A phenylalanine on a loop marks one edge of the binding site on this target, the antitoxin subunit of a toxin-antitoxin system from Actinomycetes. All structures and binding effects described here are inferred by computation, not observed.

Target sequence: MSRGVEERIGDIQSAIARSLRYVDSLDDADTDIADMAVDAIERNIAVIGEAVRHLPDSVTQALPEIDWAAIRGMRNILIHEYFGVDNVVLREVVTSELGPLNTALKHYLEQGQ

Starting binder, 64 residues: MSEEEEGKLEFARRLLILMFKRYKQAKEEGDEELAEELKEDQKTLIKKYGIKDLEEAFKPYWEQ

The predicted pose of the binder on its target:
Amino acid sequence: MSRGVEERIGDIQSAIARSLRYVDSLDDADTDIADMAVDAIERNIAVIGEAVRHLPDSVTQALPEIDWAAIRGMRNILIHEYFGVDNVVLREVVTSELGPLNTALKHYLEQGQ
Amino acid sequence: MSEEEEGKLEFARRLLILMFKRYKQAKEEGDEELAEELKEDQKTLIKKYGIKDLEEAFKPYWEQ
Repeated sequence: MSRGVEERIGDIQSAIARSLRYVDSLDDADTDIADMAVDAIERNIAVIGEAVRHLPDSVTQALPEIDWAAIRGMRNILIHEYFGVDNVVLREVVTSELGPLNTALKHYLEQGQ
Repeated sequence: MSEEEEGKLEFARRLLILMFKRYKQAKEEGDEELAEELKEDQKTLIKKYGIKDLEEAFKPYWEQ
């Protein structure tokens, strides 16, 4: 049996926080910084999508407002190094899918405490 | 349609095209597990946002 559900949710939230921290660097004039931001965000999305795949139905059904298929789909797009996505897509995932996910998970944990 | 709803629809359409391209690649690679997961997630997003033109375009490939 892997780590508990609360620990997995915490790992998701940490990866989201890192993605949100880097999203504005996607447009950095220094291409090395922009490339590092792309790499960091892509790796965090893959971590998040893998963790989401292992959440029990009780969690995902409690949060129907979250586009779980979009989060899984993005991870599945990114797990192949040669299949790139542009920065517009990366920014949109982080701001429009992961931000709301982080908020929803925070509330879910607070109600279970 | 609000500006927020239009933006979500445009993002969903863009994501679906990427997922479909990845789906075809997974089929060519023989990765049937990845292909099935991508297909089901494409169907879910299409249903949620009512994107019938992409459903019609993708469905023949899903049924191969």

The binder meets the target with its first two helices. Each round makes substitutions in the best binder so far, called the parent.

Round 1 is R14→F/E29→T. In helix 1, R14 grazes the target's V88 and V89, while E29 has no steady contact. Do the predictions support keeping this pair?

Result: No; it seems to undermine binding, and the parent stays. F14 rests against target V89 and T29 makes no lasting contact. These contacts do not explain the loss.

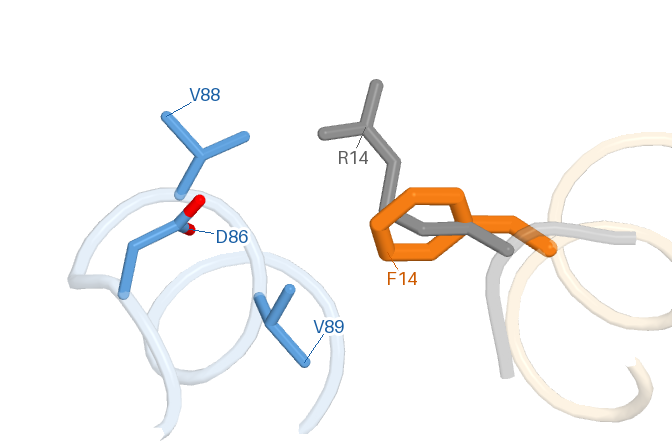
R14→F beside target D86, V88 and V89, with the old side chain gray, the new one orange and target residues blue. In every panel, a dashed line is a polar contact in that particular model; some don't hold up in repeat predictions, and the text doesn't count them.

Round 2 is F11→I/K21→Q/E29→M/E37→R. F11, in helix 1, lies against the target's E92, V93 and E97, and K21 against its F83. E29 is free, while E37, in helix 2, forms a salt bridge with target R53 and a hydrogen bond with N76. Does this variant lose predicted affinity?

Result: Yes, a great deal, and no reliable pose emerges. R37 would face a like charge, and isoleucine offers less surface than a phenyl ring; either could contribute.

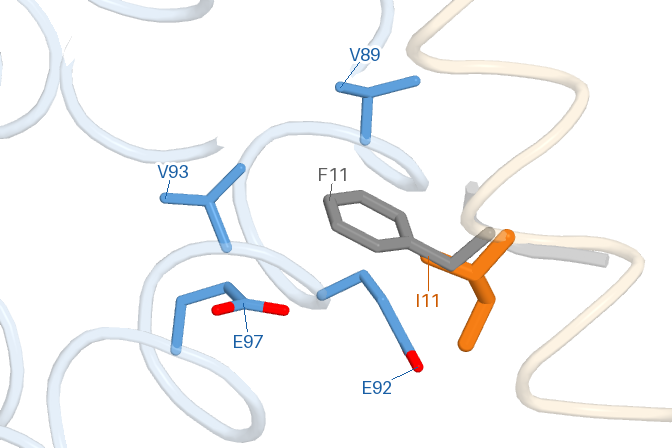
F11→I overlaid on the parent's pose, near target E92, V93 and E97.

Round 3 is L18→S/R22→M. In helix 1, L18 touches the target's I77 and V89, and R22 lies along its I77, H80 and F83. Is this bad news for modelled binding?

Result: Yes, predicted binding suffers badly, and the binder's placement becomes uncertain. Serine is probably too small and polar for this hydrophobic patch, and methionine lacks arginine's hydrogen-bonding tip.

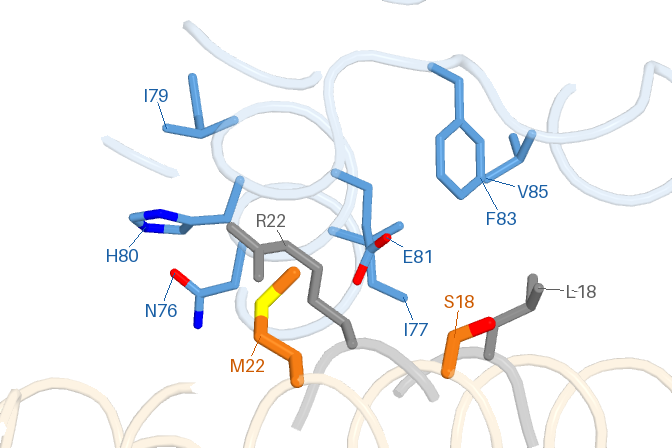
L18→S/R22→M near target N76, I77, H80 and F83.

Round 4 is L18→K/R22→I/L34→I/D41→N. L18 and R22 share the target's I77. In helix 2, L34 touches target N76, while D41 sits against A69 and forms a salt bridge with R72. Is association predicted to be disrupted?

Result: Yes, severely, with no trustworthy model of the complex. Plausibly K18 brings a charge into a nonpolar patch while N41 gives up a useful one.

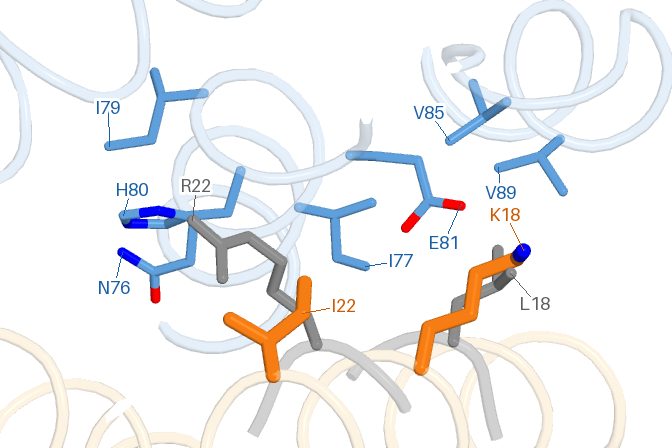
L18→K/R22→I near target I77, H80 and V89.

Round 5 is L15→M/L18→W/L34→N/D41→V. L15, in helix 1, contacts the target's A70; L18 covers its I77 and V89, L34 its N76, and D41 pairs with its R72. Does the set favour or disfavour computed binding?

Result: It strongly disfavours it, leaving the pose unresolved. Tryptophan may be too bulky at position 18, and valine cannot form a salt bridge.

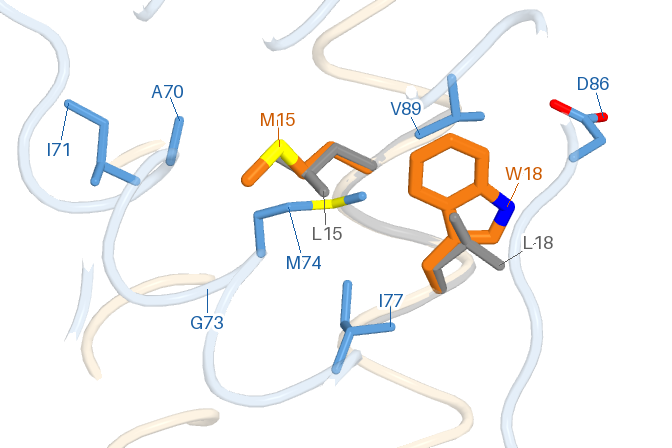
L15→M/L18→W overlaid on the parent's pose, near target A70, M74, I77 and V89.

Round 6 is F11→L/K21→F/L34→A/D41→I. The original residues meet, respectively, the target's V93 and nearby glutamates, F83, N76 and R72. Should these substitutions be carried forward?

Result: No; predicted binding falls sharply and no dependable pose remains. Shrinking positions 11 and 34 likely sacrifices packing, and I41 has no charge to offer target R72.

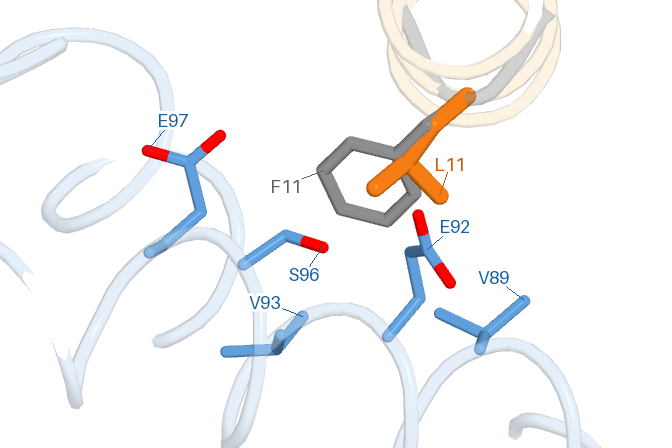
F11→L overlaid on the parent's pose, near target E92, V93 and E97.

Round 7 is E37→W/D41→E/T44→M/L45→T, all in helix 2. E37 and D41 pair with the target's R53 and R72. T44 touches its A69, and L45 its A69 and A70. Is predicted affinity lost?

Result: Yes, heavily, and the binder cannot be placed with confidence. Keeping an acid at 41 is not enough here. W37 removes the other acid, and T45 probably covers the target's alanines poorly.

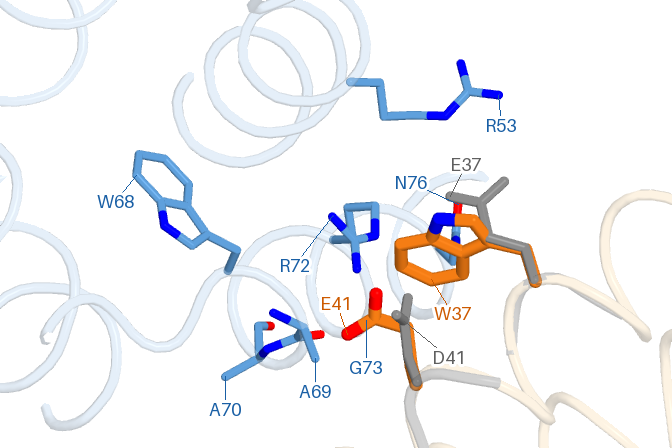
E37→W/D41→E overlaid on the parent's pose, near target R53, A69, R72 and N76.

Round 8 is F11→V/E29→M/E37→K/L38→H. F11 covers the target's V93, and E29 is free. E37 pairs with target R53, and both it and L38 contact N76. Does this spell trouble for modelled binding?

Result: Yes, serious trouble; the prediction yields no credible pose. As in round 2, a smaller residue at 11 accompanies a charge reversal at 37, so their effects cannot be separated.

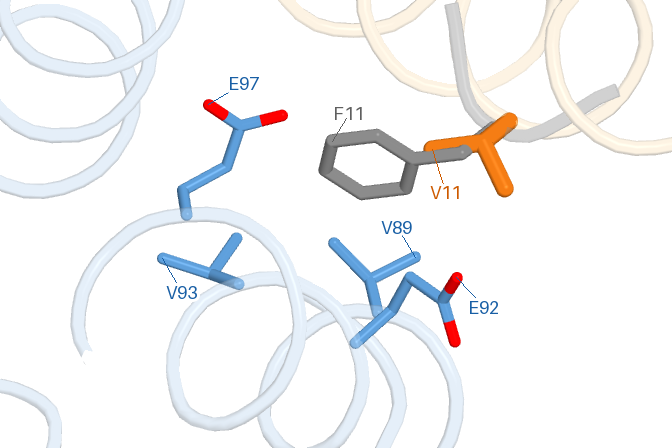
F11→V overlaid on the parent's pose, near target E92, V93 and E97.

Round 9 is L15→F/L34→I/E37→K/D41→N. L15 touches the target's A70 and L34 its N76, while E37 and D41 pair with its R53 and R72. Does this disrupt the computed association?

Result: No, predicted association is about unchanged, and the parent stays. The pose, however, is different. F15 nestles among target I77, L78, Y82, V89 and V93, and I34 brushes D86. K37 hydrogen-bonds to the backbone of target G84, and N41 to Y82. These new contacts may offset the lost salt bridges, but they say little about what the original pose tolerates.

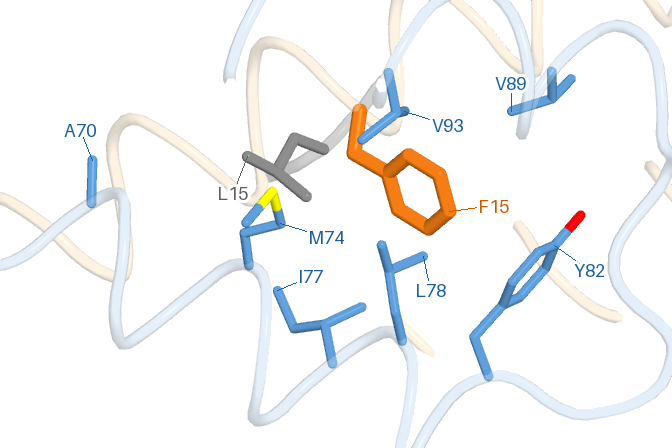
L15→F near target I77, L78, Y82, V89 and V93.

Round 10 is K48→R/K59→V. K48, in helix 2, forms a salt bridge with D67 on a target loop. K59, in helix 3, has no steady contact. Is binding predicted to be favoured or disfavoured?

Result: Predicted binding is favoured, and this variant becomes the parent. R48 keeps the salt bridge and adds a hydrogen bond to the backbone of target P64, while V59 stays off the interface. Arginine's broad tip can serve several acceptors at once, a likely explanation, although neither substitution is tested alone.

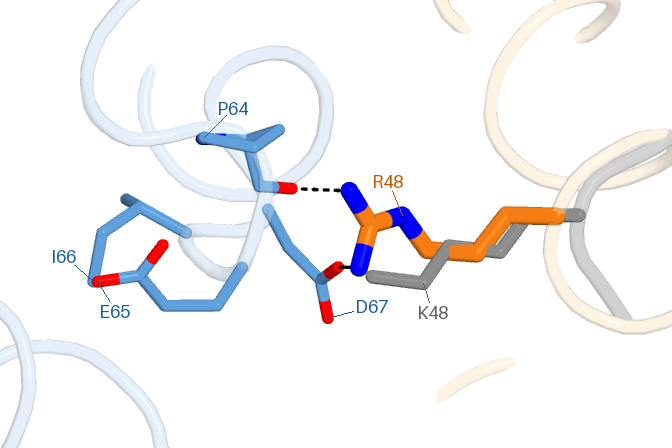
K48→R near target P64, E65, I66 and D67.

Round 11 is K8→R/I17→T/L18→M/L34→M. In this parent, K8 of helix 1 forms salt bridges with the target's D67 and E97, and I17 has no steady contact. L18 touches target I77 and V89, and L34 touches N76. Is this set worth keeping?

Result: Yes; it seems to boost binding and becomes the new parent. M18 retains target I77 and V89 and also reaches V85, while M34 stays on N76. Neither R8 nor T17 holds a lasting contact. The binder's R22 shifts its hydrogen bond from target H80 to the backbone of N76, and its E29 now bonds to H80. Flexible methionine may fill the hydrophobic patch better, but the credit belongs to the whole set.

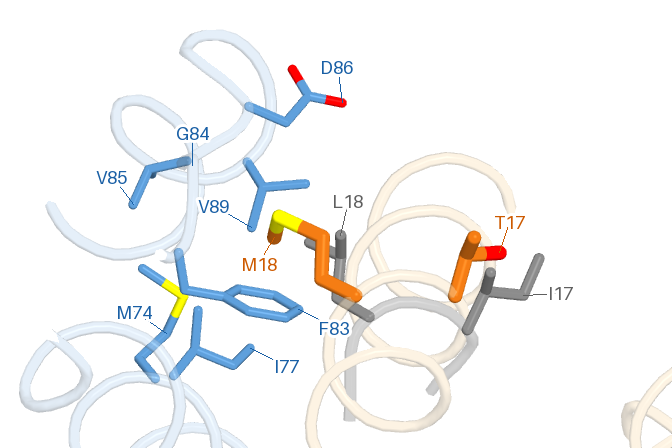
I17→T/L18→M near target I77, V85 and V89.

Round 12 is L15→M/M18→L/E37→W/D41→L. L15 now touches the target's A70 and M74, M18 spans its I77, V85 and V89, and E37 and D41 pair with its R53 and R72. Does the variant lose modelled affinity?

Result: Yes, by a wide margin, and its docking is uncertain. Earlier parents accommodate L18, so removing both acids is the likelier cause.

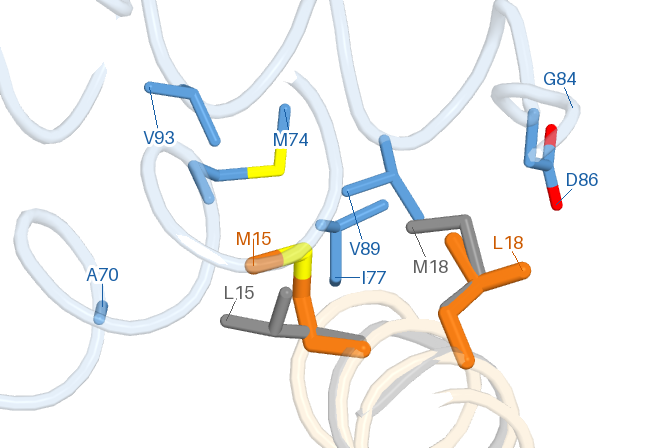
L15→M/M18→L overlaid on the parent's pose, near target A70, M74, I77 and V89.

Round 13 is M18→Y/I51→S. M18 lies on the target's I77, V85 and V89, while I51, in a binder loop, has no steady target contact. Is this bad news for predicted binding?

Result: Yes, very bad, with no convincing pose. A rigid aromatic ring may fit poorly at 18, consistent with round 5. S51 could also weaken the binder's own fold.

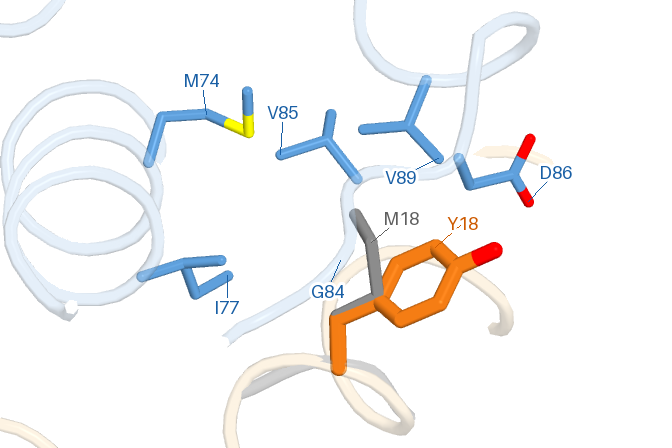
M18→Y overlaid on the parent's pose, near target I77, V85 and V89.

Round 14 is Q25→V/E29→G/D41→S/L45→T. In helix 1, Q25 rests on the target's H80 and E29 hydrogen-bonds to it. D41 pairs with target R72, and L45 covers A69 and A70. Is association expected to be disrupted?

Result: Yes, greatly, and no arrangement is well supported. Both helices probably lose their hold on the target, and glycine tends to loosen a helix.

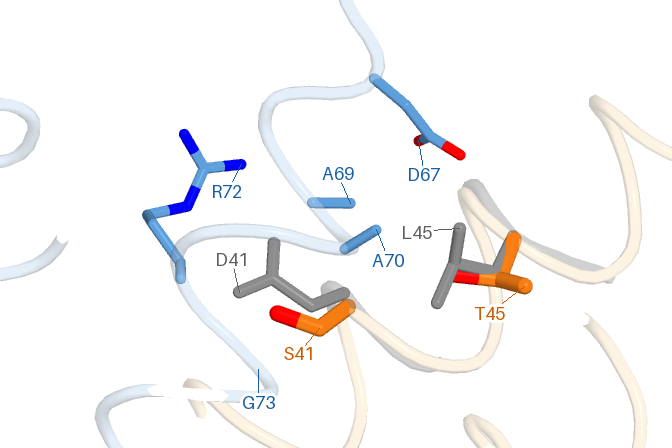
D41→S/L45→T overlaid on the parent's pose, near target A69, A70 and R72.

Round 15 is M19→W/R22→W/L45→V/R48→K. M19, in helix 1, lies over the target's G73 and I77, and L45 over its A69 and A70. R22 and R48 bond to the target backbone at N76 and P64. Do these changes favour or disfavour computed binding?

Result: They markedly disfavour it, and the pose is left in doubt. K48 merely restores the starting residue, so crowding by the two tryptophans, or thinner packing by V45, seems more likely responsible.

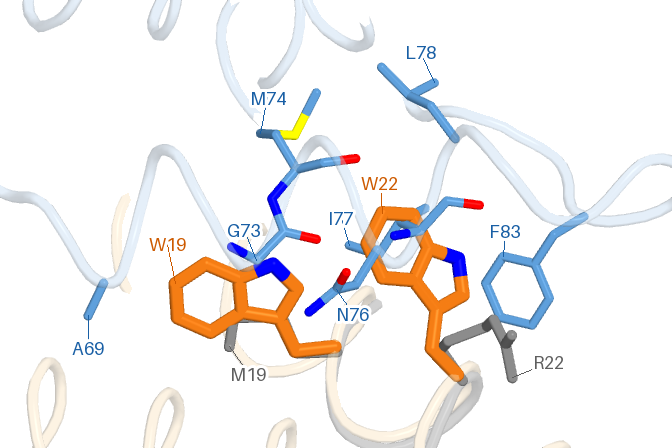
M19→W/R22→W overlaid on the parent's pose, near target G73, N76, I77 and F83.

Round 16 is F11→R/M18→Y/L38→N/R48→Y. F11 covers the target's V93 and nearby glutamates, M18 its I77, V85 and V89, and L38 its N76. R48 engages target P64 and D67. Should this combination go forward?

Result: No; it seems to undermine binding severely, and no reliable pose is found. Y18 recurs from round 13, and Y48 removes the positive charge beside target D67. Any attraction between R11 and the target's glutamates is apparently not enough to compensate.

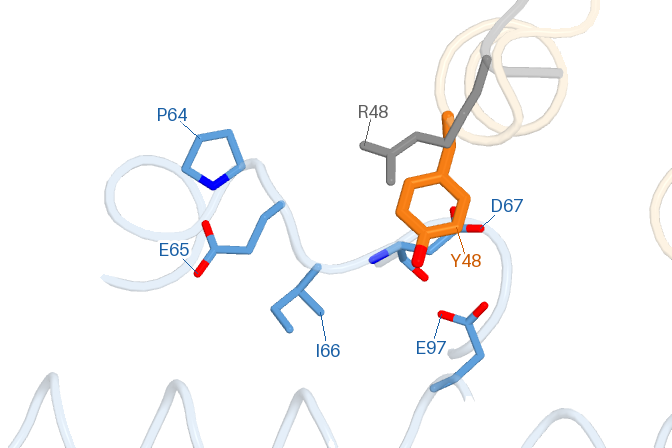
R48→Y overlaid on the parent's pose, near target P64, D67 and E97.

The best design comes from round 11 and carries K8→R/I17→T/L18→M/L34→M/K48→R/K59→V. It is predicted to bind far better than the starting binder, with a confidently modelled interface.

Final binder: MSEEEEGRLEFARRLLTMMFKRYKQAKEEGDEEMAEELKEDQKTLIKRYGIKDLEEAFVPYWEQ

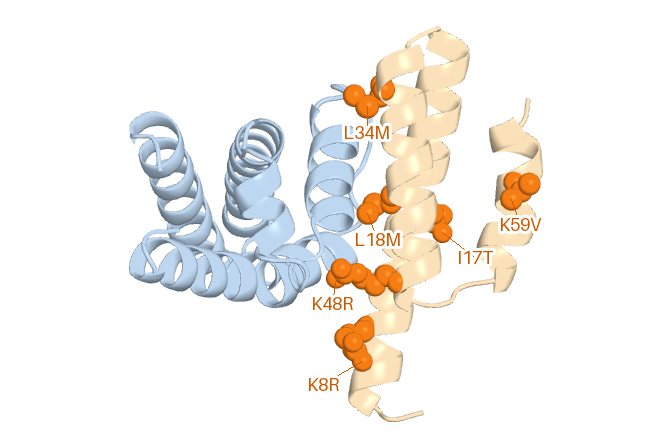
The final complex, with the target pale blue, the binder pale orange and side chains that differ from the start as orange spheres.

What does this target want from a binder? Because substitutions always come in groups, preferences at single positions remain inferences. On helix 1, the predictions favour a hydrophobic face: F11 on target V93, L15 on A70 and M74, M19 over G73 and I77, and a flexible, nonaromatic M18 across I77, V85 and V89. Long polar side chains border it, with R14 pairing with target D86, K21 lying on F83, R22 bonding to the N76 backbone, and Q25 and E29 meeting H80.

On helix 2, they favour complementary charges: acids at 37 and 41 for target R53 and R72, and arginine at 48 for D67 and the P64 backbone. The binder's Y49 also bonds to target D67. Packing comes from M34 and L38 against target N76, and from T44 and L45 against A69.

For this pose, the predictions argue against replacing F11, putting polar or aromatic residues at 18, placing tryptophans at 19 and 22, shrinking L45, or removing the acids at 37 and 41. The only variant that loses those acids and keeps its predicted affinity does so in a different pose.